Student: The target is the anti-sigma factor antagonist from Leptospira: MEITVQDDIHIIKIAGSILQSDSEELDRNLSEHNFDPSPKIIIDLTEVNHICSTALGIIVSYKKKFKSAEGDIIIVINDEDLLQLFEITMLDKVFKIVPNIEDAFDEFKLNP

The starting nanobody, numbered sequentially, is: QLQLVESGGGLVQAGGSLRLSCTASGSVDIMGWFRQGPGKEREFVASIDVIDDITYYADSVKGRFTISRDNAKNTLYLQMNSLKSEDTAVYYCAAVGDGHDGHLRIHWGKGTRVTVSS

Backbone model:
């Protein structure tokens, strides 16, 4: 998991499989990162193969936290199986999902 | 391992109704329907959470389709009303279940064909 900052946007890149055993580290890394008070966040899942329900729940909890602080999370998915997982689980109603990172930056530009 | 068996597809005139069924062979957390029309990509139709019965619909089917479940039979239904030619597709049952490692995976049925004639 790698976190970078570009144009005041925090980019969280995750790769491989996000197992239940990885979820505590995910939560710890997110809780220890110094976000802005109203953060704009991109979660890049383009290199993710599988994700567990616990990790999804953690990401949802951070969405609620940042939204209450007038920030937001945009998710990048280009894999059809992962996108369909977000659709059937109703997570595409919770998150704005875009197919590439350029679209995520554009989305934040349109809604500063 | 998880088996999903669809039924209820067929030929129906526009404005008509059809009810699809899907029986799951094992425990699932979420069930739903996708469809693939001629020359189109597979698209989401509707889903239902098995525990709390919260439902979600694609905008194109809201108000016309109703998803429901019979827990005793482990069976998912899609009631399709006011059918349009645009609803012509192969309809796929889909289910999400926890693996022992907590992985969320979609399991797919073989599909059932719905043809809406004008």
């Amino acid at each position: 998991m790698e976190i970078t900052v570009q144009d005041d946007i925090h980019i969280i890149k995750i790769a491989g499989s996000i197992l239940q055993s990885d979820s505590e580290e995910l939560d710890r890394n997110l809780s220890e990162h110094n976000f802005d008070p109203s953060p704009k966040i991109i979660i890049d899942l383009t290199e993710v193969n599988h994700i567990c329900s616990t990790a999804l729940g953690i990401i949802v909890s951070y969405k609620k936290k940042f939204k209450s602080a007038e920030g937001d999370i945009i998710i990048v998915i280009n894999d059809e199986d992962l996108l369909q997982l977000f659709e059937i689980t109703m997570l595409d109603k919770v998150f704005k999902i875009v197919p590439n990172i350029e679209d995520a930056f554009d989305e934040f530009k349109l809604n500063p | 391992q998880l088996q999903l068996v669809e039924s209820g597809g067929g030929l129906v005139q526009a404005g008509g109704s059809l009810r699809l069924s899907c029986t799951a062979s094992g425990s699932v957390d979420i069930m739903g329907w996708f469809r693939q029309g001629p020359g189109k990509e597979r698209e989401f139709v509707a889903s239902i959470d098995v525990i709390d019965d919260i439902t979600y619909y694609a905008d194109s089917v809201k108000g016309r389709f109703t998803i429901s479940r019979d827990n005793a039979k482990n069976t998912l239904y899609l009631q399709m009303n006011s059918l349009k030619s645009e609803d012509t597709a192969v309809y796929y049952c889909a289910a999400v279940g926890d693996g022992h490692d907590g992985h969320l995976r979609i399991h797919w049925g073989k599909g059932t064909r719905v043809t809406v004639s004008s």

Tutor: All the structures and outcomes we discuss are computed predictions, plausible but unconfirmed by measurement.

Student: What happens in the first trial, D53G+Y56W?

Tutor: Predicted affinity increases, and this becomes the working design. At the edge of CDR2, Trp56 lies against the target's Met90, Asp92 and Lys93 and hydrogen bonds to Asp92, just as tyrosine does. Binder position 53 has no stable contact either way. The contacts don't explain the gain or show which substitution supplies it.

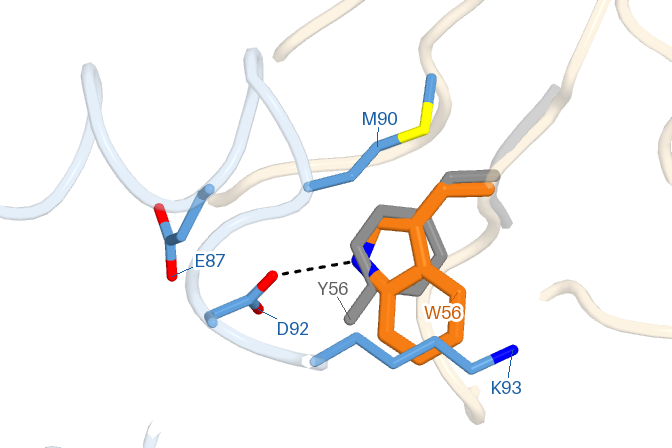
Y56W beside target Glu87, Met90, Asp92 and Lys93, with the old side chain gray, the new one orange and target residues blue. Dashes in these pictures mark polar contacts in a single prediction; a bond that most other predictions lack is treated as absent in the text.

Student: What about H103L, in CDR3?

Tutor: It outperforms the working design in silico and is carried forward. Histidine touches the target's Leu19 and His50, while leucine also reaches Ile51 and Cys52. A nonpolar side chain probably fits this partly hydrophobic loop surface better than the polar ring does.

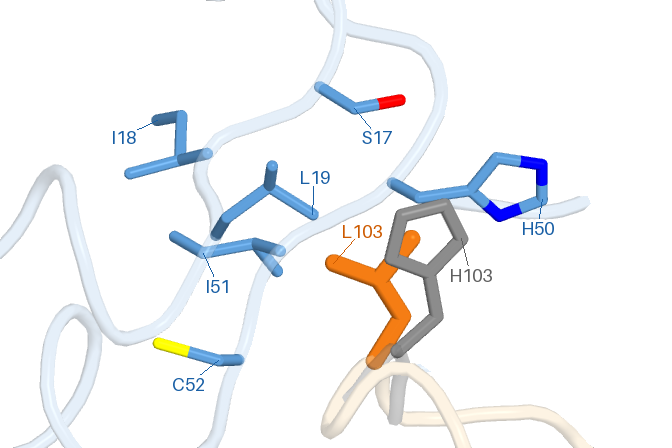
H103L with target Ser17, Ile18, Leu19, His50, Ile51 and Cys52.

Student: How does L103M+L104V+R105Y fare?

Tutor: Predicted binding is weaker, so it is set aside. Binder Met103 keeps leucine's partners, and Tyr105 rests on target His50, which arginine only grazes. The shorter Val104 retains a backbone hydrogen bond with target Ile51 but loses Cys52. Elsewhere, the binder's Trp56 loses its bond to Asp92. Either loss could contribute.

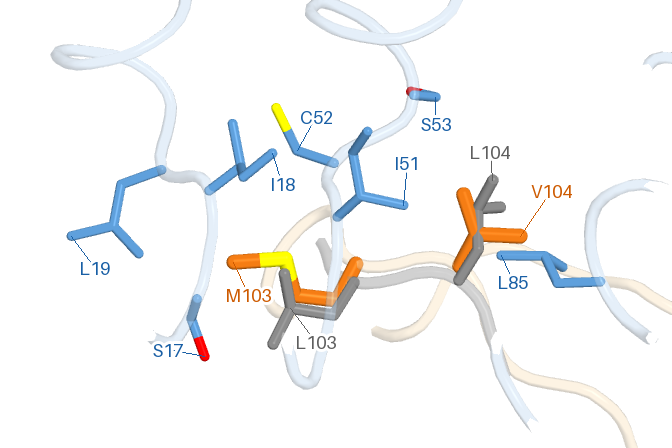
L103M+L104V near target Leu19, Ile51, Cys52, Ser53 and Leu85.

Student: And D49E+V96W?

Tutor: Predicted affinity decreases sharply, and the nanobody adopts a different pose. Its Val96, at the start of CDR3, nestles against the target's Leu85, Ile88 and Thr89. Tryptophan instead meets Val60 and Leu91 and hydrogen bonds to the Thr89 backbone. Binder position 49 only brushes the target in either pose. The large ring may not fit where valine sits, though it isn't tested alone.

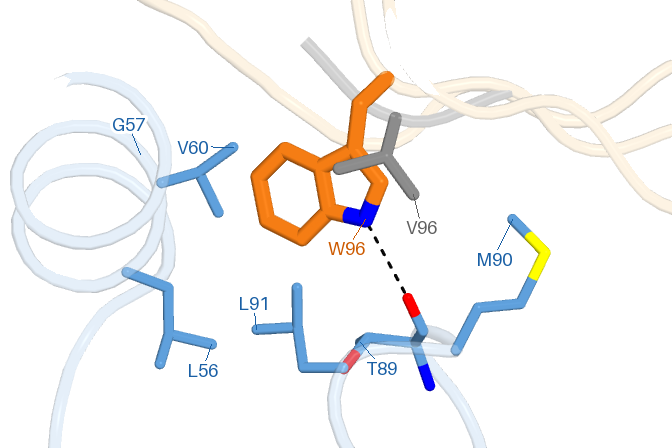
V96W near target Val60, Thr89 and Leu91, with the old binder laid onto the new pose.

Student: What does L104W+R105L do?

Tutor: It underperforms badly in silico. Binder Trp104 keeps the backbone bond and trades target Cys52 for Leu56 and Thr89. The binder's Leu105 settles on His50, and its Asp101 picks up Leu19 and Gln20. However, its Ile106 comes away from Leu85 and Ile88, and its Trp56 no longer bonds to Asp92. The new contacts may come at the cost of more useful ones.

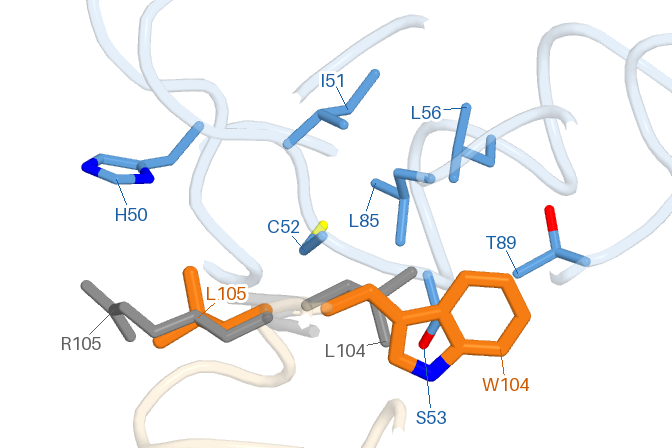
L104W+R105L with target His50, Ile51, Cys52, Leu56, Leu85 and Thr89.

Student: What comes of G32I+W56Q+D98N?

Tutor: Predicted binding is far weaker, with no reliable pose from which to read new contacts. In the working design, Gly32, just after CDR1, grazes target Ile88, Trp56 covers target Met90 and Lys93, and Asp98 skims target Ser53. Crowding near Ile88 and loss of the aromatic ring are both plausible causes.

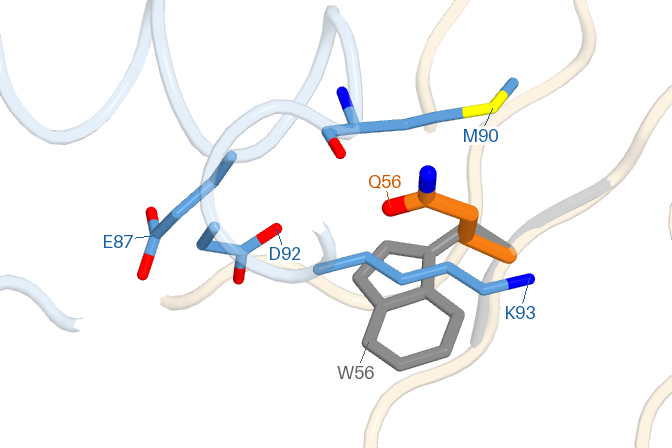
W56Q laid onto the earlier pose, beside target Glu87, Met90, Asp92 and Lys93.

Student: And G32T+I54F+V96M?

Tutor: Predicted affinity again decreases greatly, and the binder cannot be placed with confidence. All three substitutions enlarge residues facing one stretch of the target: Gly32 is near Ile88, Ile54 lies on Met90, and Val96 meets Leu85, Ile88 and Thr89. There may be too little room for the added bulk.

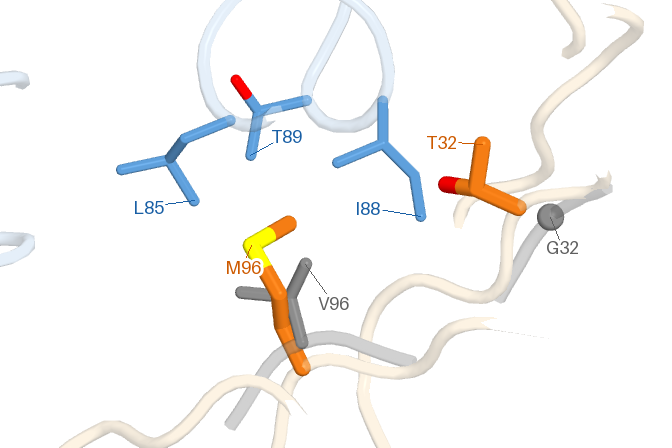
G32T+V96M laid onto the earlier pose, near target Leu85, Ile88 and Thr89.

Student: What about W56Y alone?

Tutor: Predicted affinity is essentially unchanged, and the working design keeps tryptophan. Tyrosine covers the same target residues, Met90 and Lys93, here without the Asp92 hydrogen bond. Either ring seems adequate, which hints that D53G mattered in the first trial.

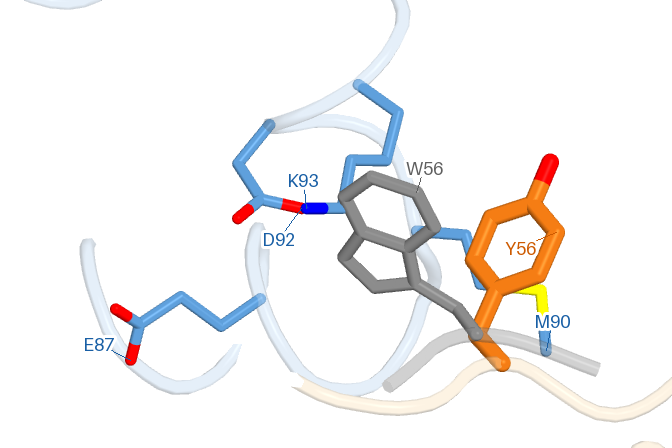
W56Y beside target Glu87, Met90, Asp92 and Lys93.

Student: How does A95M+G102V turn out?

Tutor: It underperforms by a wide margin in silico. Before and after, binder position 95 only brushes target Ile88, and position 102 only brushes Cys52 and Ser53. The binder's Leu104 gains target Leu56, while its Leu103 loses target Ile51. These small shifts don't explain so large a drop; the bigger side chains might strain CDR3.

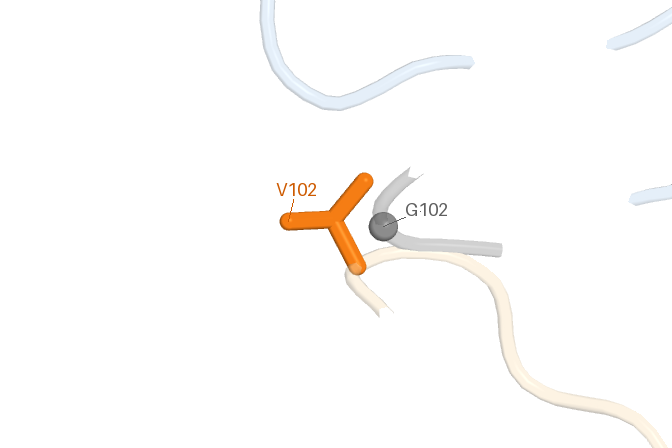
G102V, with no target residue close enough to draw.

Student: What happens with W56Y+G97T+I106L?

Tutor: Predicted binding is stronger, and all three substitutions enter the working design. Binder Tyr56 contacts Met90, Asp92 and Lys93, with the hydrogen bond to Asp92. In CDR3, Leu106 keeps target Gln84 and Ile88 but gives up Leu85. Thr97, like the glycine it replaces, has no stable target contact, yet its neighbor Asp98 now hydrogen bonds to target Ser53. Threonine may steady the loop, though the trial cannot assign credit.

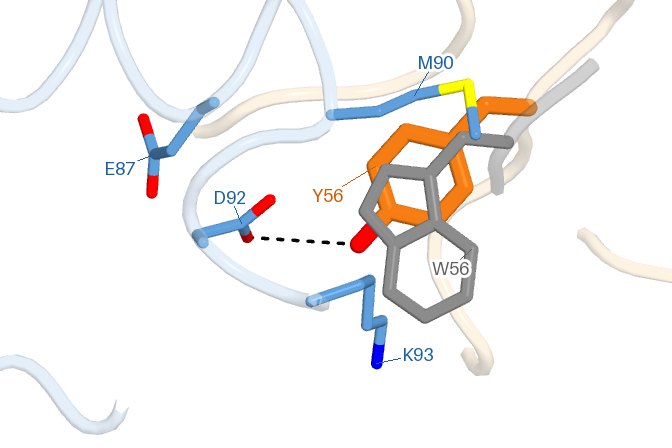
W56Y with target Glu87, Met90, Asp92 and Lys93.

Student: And L104Y+R105H?

Tutor: Predicted affinity decreases steeply. Binder Tyr104 keeps the backbone bond with target Ile51, still touches Ser53 and Leu85, and adds Leu56. Meanwhile, binder position 105 loses its faint contact with His50, and Leu103 loses target Ser17. A ring at 104 may displace the neighboring residues, but the contact changes are modest.

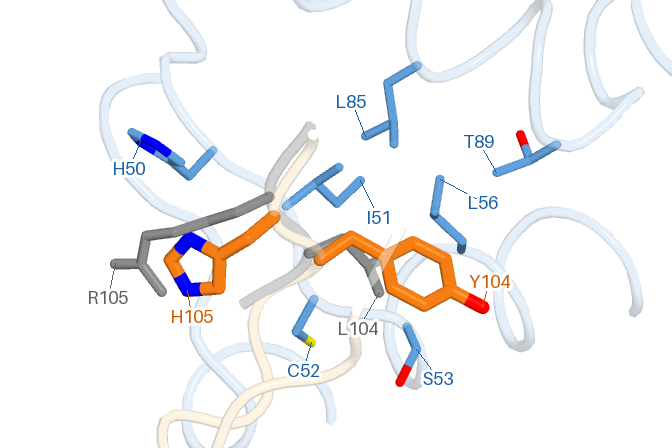
L104Y+R105H near target His50, Ile51, Ser53, Leu56 and Leu85.

Student: What does I51G+D98I+L104V do?

Tutor: It underperforms the working design in silico. The binder's position 51 makes no lasting contact either way. Its Ile98 touches target Ser53, but a hydrocarbon side chain cannot replace aspartate's hydrogen bond. Binder Val104 retains leucine's partners, while Leu103 loses target Ser17 and Leu19. New contacts from Val96 to target Thr89 and Leu106 to target Leu85 apparently don't compensate.

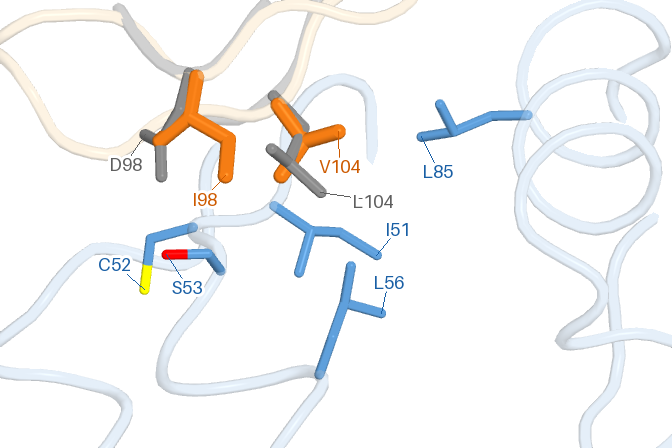
D98I+L104V with target Ile51, Cys52, Ser53, Leu56 and Leu85.

Student: How about D98I+L104I?

Tutor: Predicted binding is much weaker. The hydrogen bond to target Ser53 disappears again, as does the contact between binder Leu103 and Ser17. Binder Ile104 adds Cys52 and Leu56, and Leu106 adds target Leu85, so touching more residues is no guarantee of improvement. Both the lost bond and isoleucine's branching next to the backbone could matter.

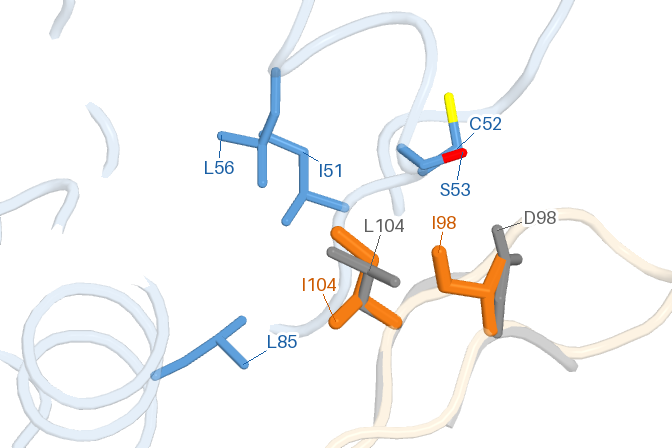
D98I+L104I with target Ile51, Cys52, Ser53, Leu56 and Leu85.

Student: What about I30M, in CDR1?

Tutor: It performs about the same in silico, so isoleucine stays. Methionine keeps the contact with target Thr89 and loses the one with Ile88, suggesting that this particular contact is dispensable.

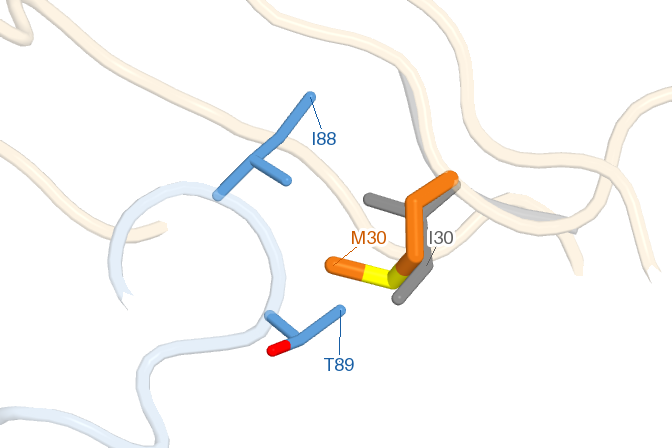
I30M beside target Ile88 and Thr89.

Student: And G32T+Y56F+D98T?

Tutor: Predicted affinity decreases greatly, leaving no trustworthy pose. Phenylalanine lacks tyrosine's hydroxyl and threonine lacks aspartate's charge, so the hydrogen bonds to target Asp92 and Ser53 are both at risk. Binder Thr32 also adds bulk near target Ile88. Any of these could be responsible.

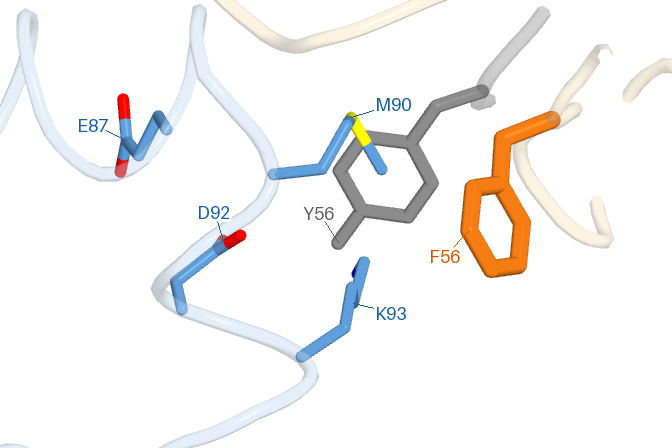
Y56F laid onto the earlier pose, beside target Glu87, Met90, Asp92 and Lys93.

Student: How does G32M+L104H fare?

Tutor: It underperforms severely in silico, and its placement is uncertain. Histidine puts a polar ring where the binder's Leu104 meets target Ser53 and the hydrophobic Leu85. Methionine puts a long side chain where glycine may be leaving room for target Ile88.

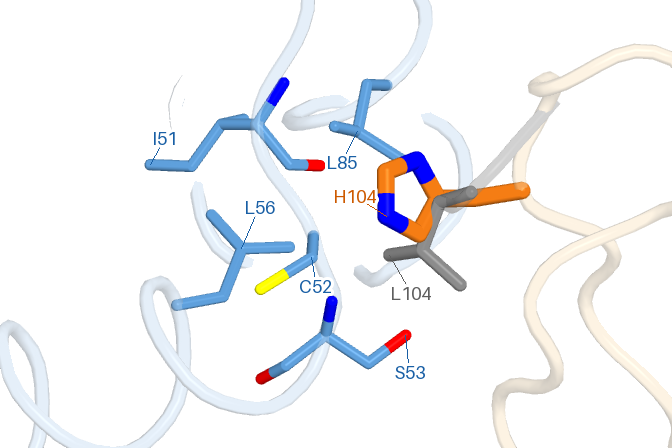
L104H laid onto the earlier pose, near target Ile51, Ser53 and Leu85.

Student: What comes of G32T+L103I?

Tutor: Predicted binding is far weaker, again without a dependable pose. Isoleucine might fit less well across the target loops that binder Leu103 spans, from Ser17 and Leu19 to Cys52. However, every variant replacing the binder's Gly32 has lost a clear pose, whatever accompanies it, which makes that substitution the likelier cause.

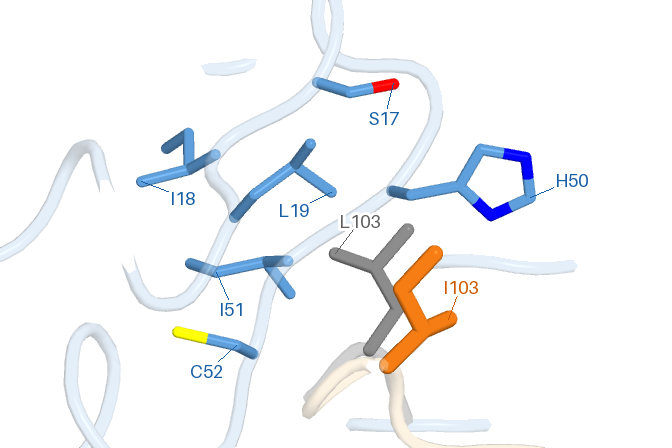
L103I laid onto the earlier pose, near target Ser17, Leu19, His50, Ile51 and Cys52.

Student: What does I51G do alone?

Tutor: Predicted affinity holds about level, and the working design keeps isoleucine. Neither residue at this CDR2 position engages the target consistently. The earlier decline with I51G+D98I+L104V therefore probably comes from its CDR3 substitutions.

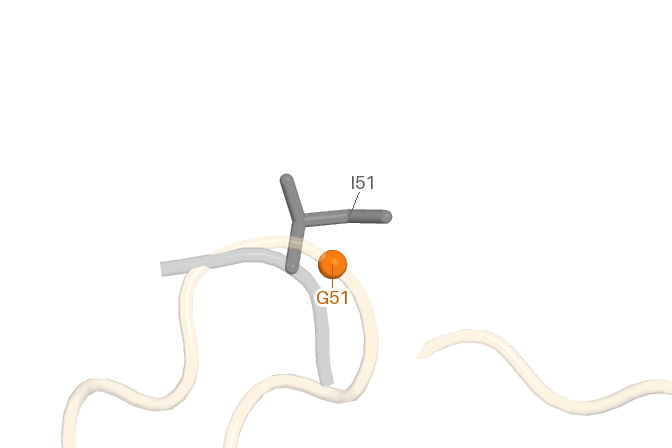
I51G, with no target residue near enough to show.

Student: And S47W+D98Y+L103W?

Tutor: Predicted affinity decreases sharply, and no convincing pose emerges. In the working design, the small Ser47 touches target Ile88 and hydrogen bonds to its backbone, Asp98 bonds to target Ser53, and Leu103 fits against the target's loops. Large aromatic rings could disrupt any of these close fits.

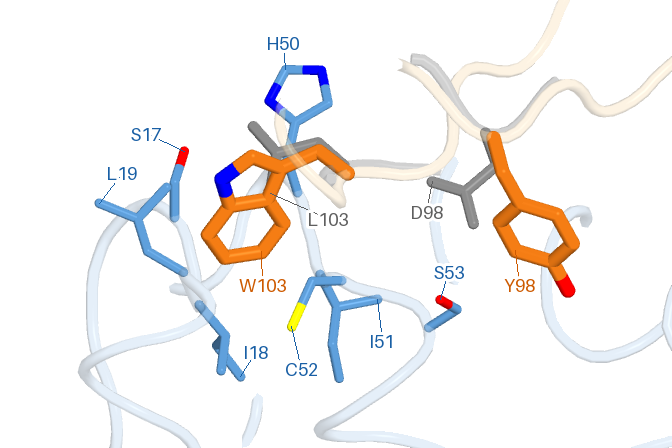
D98Y+L103W laid onto the earlier pose, near target Ser17, Leu19, His50, Cys52 and Ser53.

Student: Which design is best overall?

Tutor: The one carrying D53G+G97T+H103L+I106L, with position 56 back at its original tyrosine. It far outperforms the starting nanobody in silico, and its interface is predicted with confidence. Its sequence is: QLQLVESGGGLVQAGGSLRLSCTASGSVDIMGWFRQGPGKEREFVASIDVIDGITYYADSVKGRFTISRDNAKNTLYLQMNSLKSEDTAVYYCAAVTDGHDGLLRLHWGKGTRVTVSS

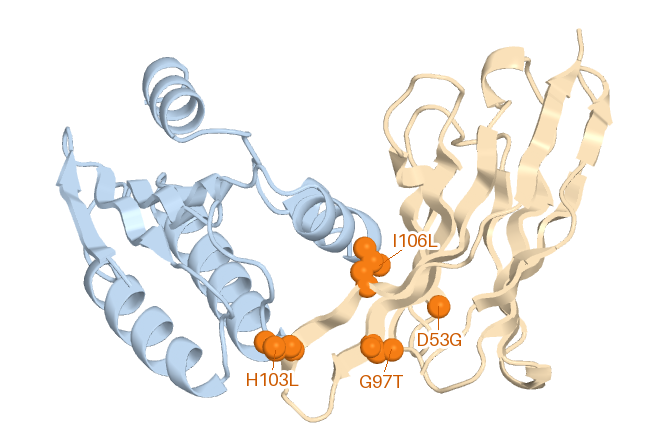
The whole final complex, with the target pale blue, the binder pale orange and side chains that differ from the start as orange spheres.

Student: So what does this target want from a binder?

Tutor: The predictions favor hydrophobic cover for the target helix bearing Gln84, Leu85 and Ile88. The binder's Ile30, Phe34, Phe44, Val96, Leu106 and Trp108 provide it, while its Ser47 hydrogen bonds to the Ile88 backbone. Nearby, either tyrosine or tryptophan at binder position 56 suits target Met90, Asp92 and Lys93, offering a flat ring and a hydrogen bond donor.

In CDR3, they favor leucine at 103 against the target's loops, leucine at 104 with its backbone paired to target Ile51, and aspartate at 98 bonding to target Ser53. Binder Gly53 and Thr97 belong to favorable combinations without steadily touching the target, and binder positions 30 and 51 each tolerate the substitution tried there.

The predictions disfavor adding a side chain at binder Gly32, enlarging Val96, or replacing Asp98 or Leu104, even when the replacement makes extra contacts. Those substitutions always come with others, so each warning rests on a recurring pattern rather than an isolated test.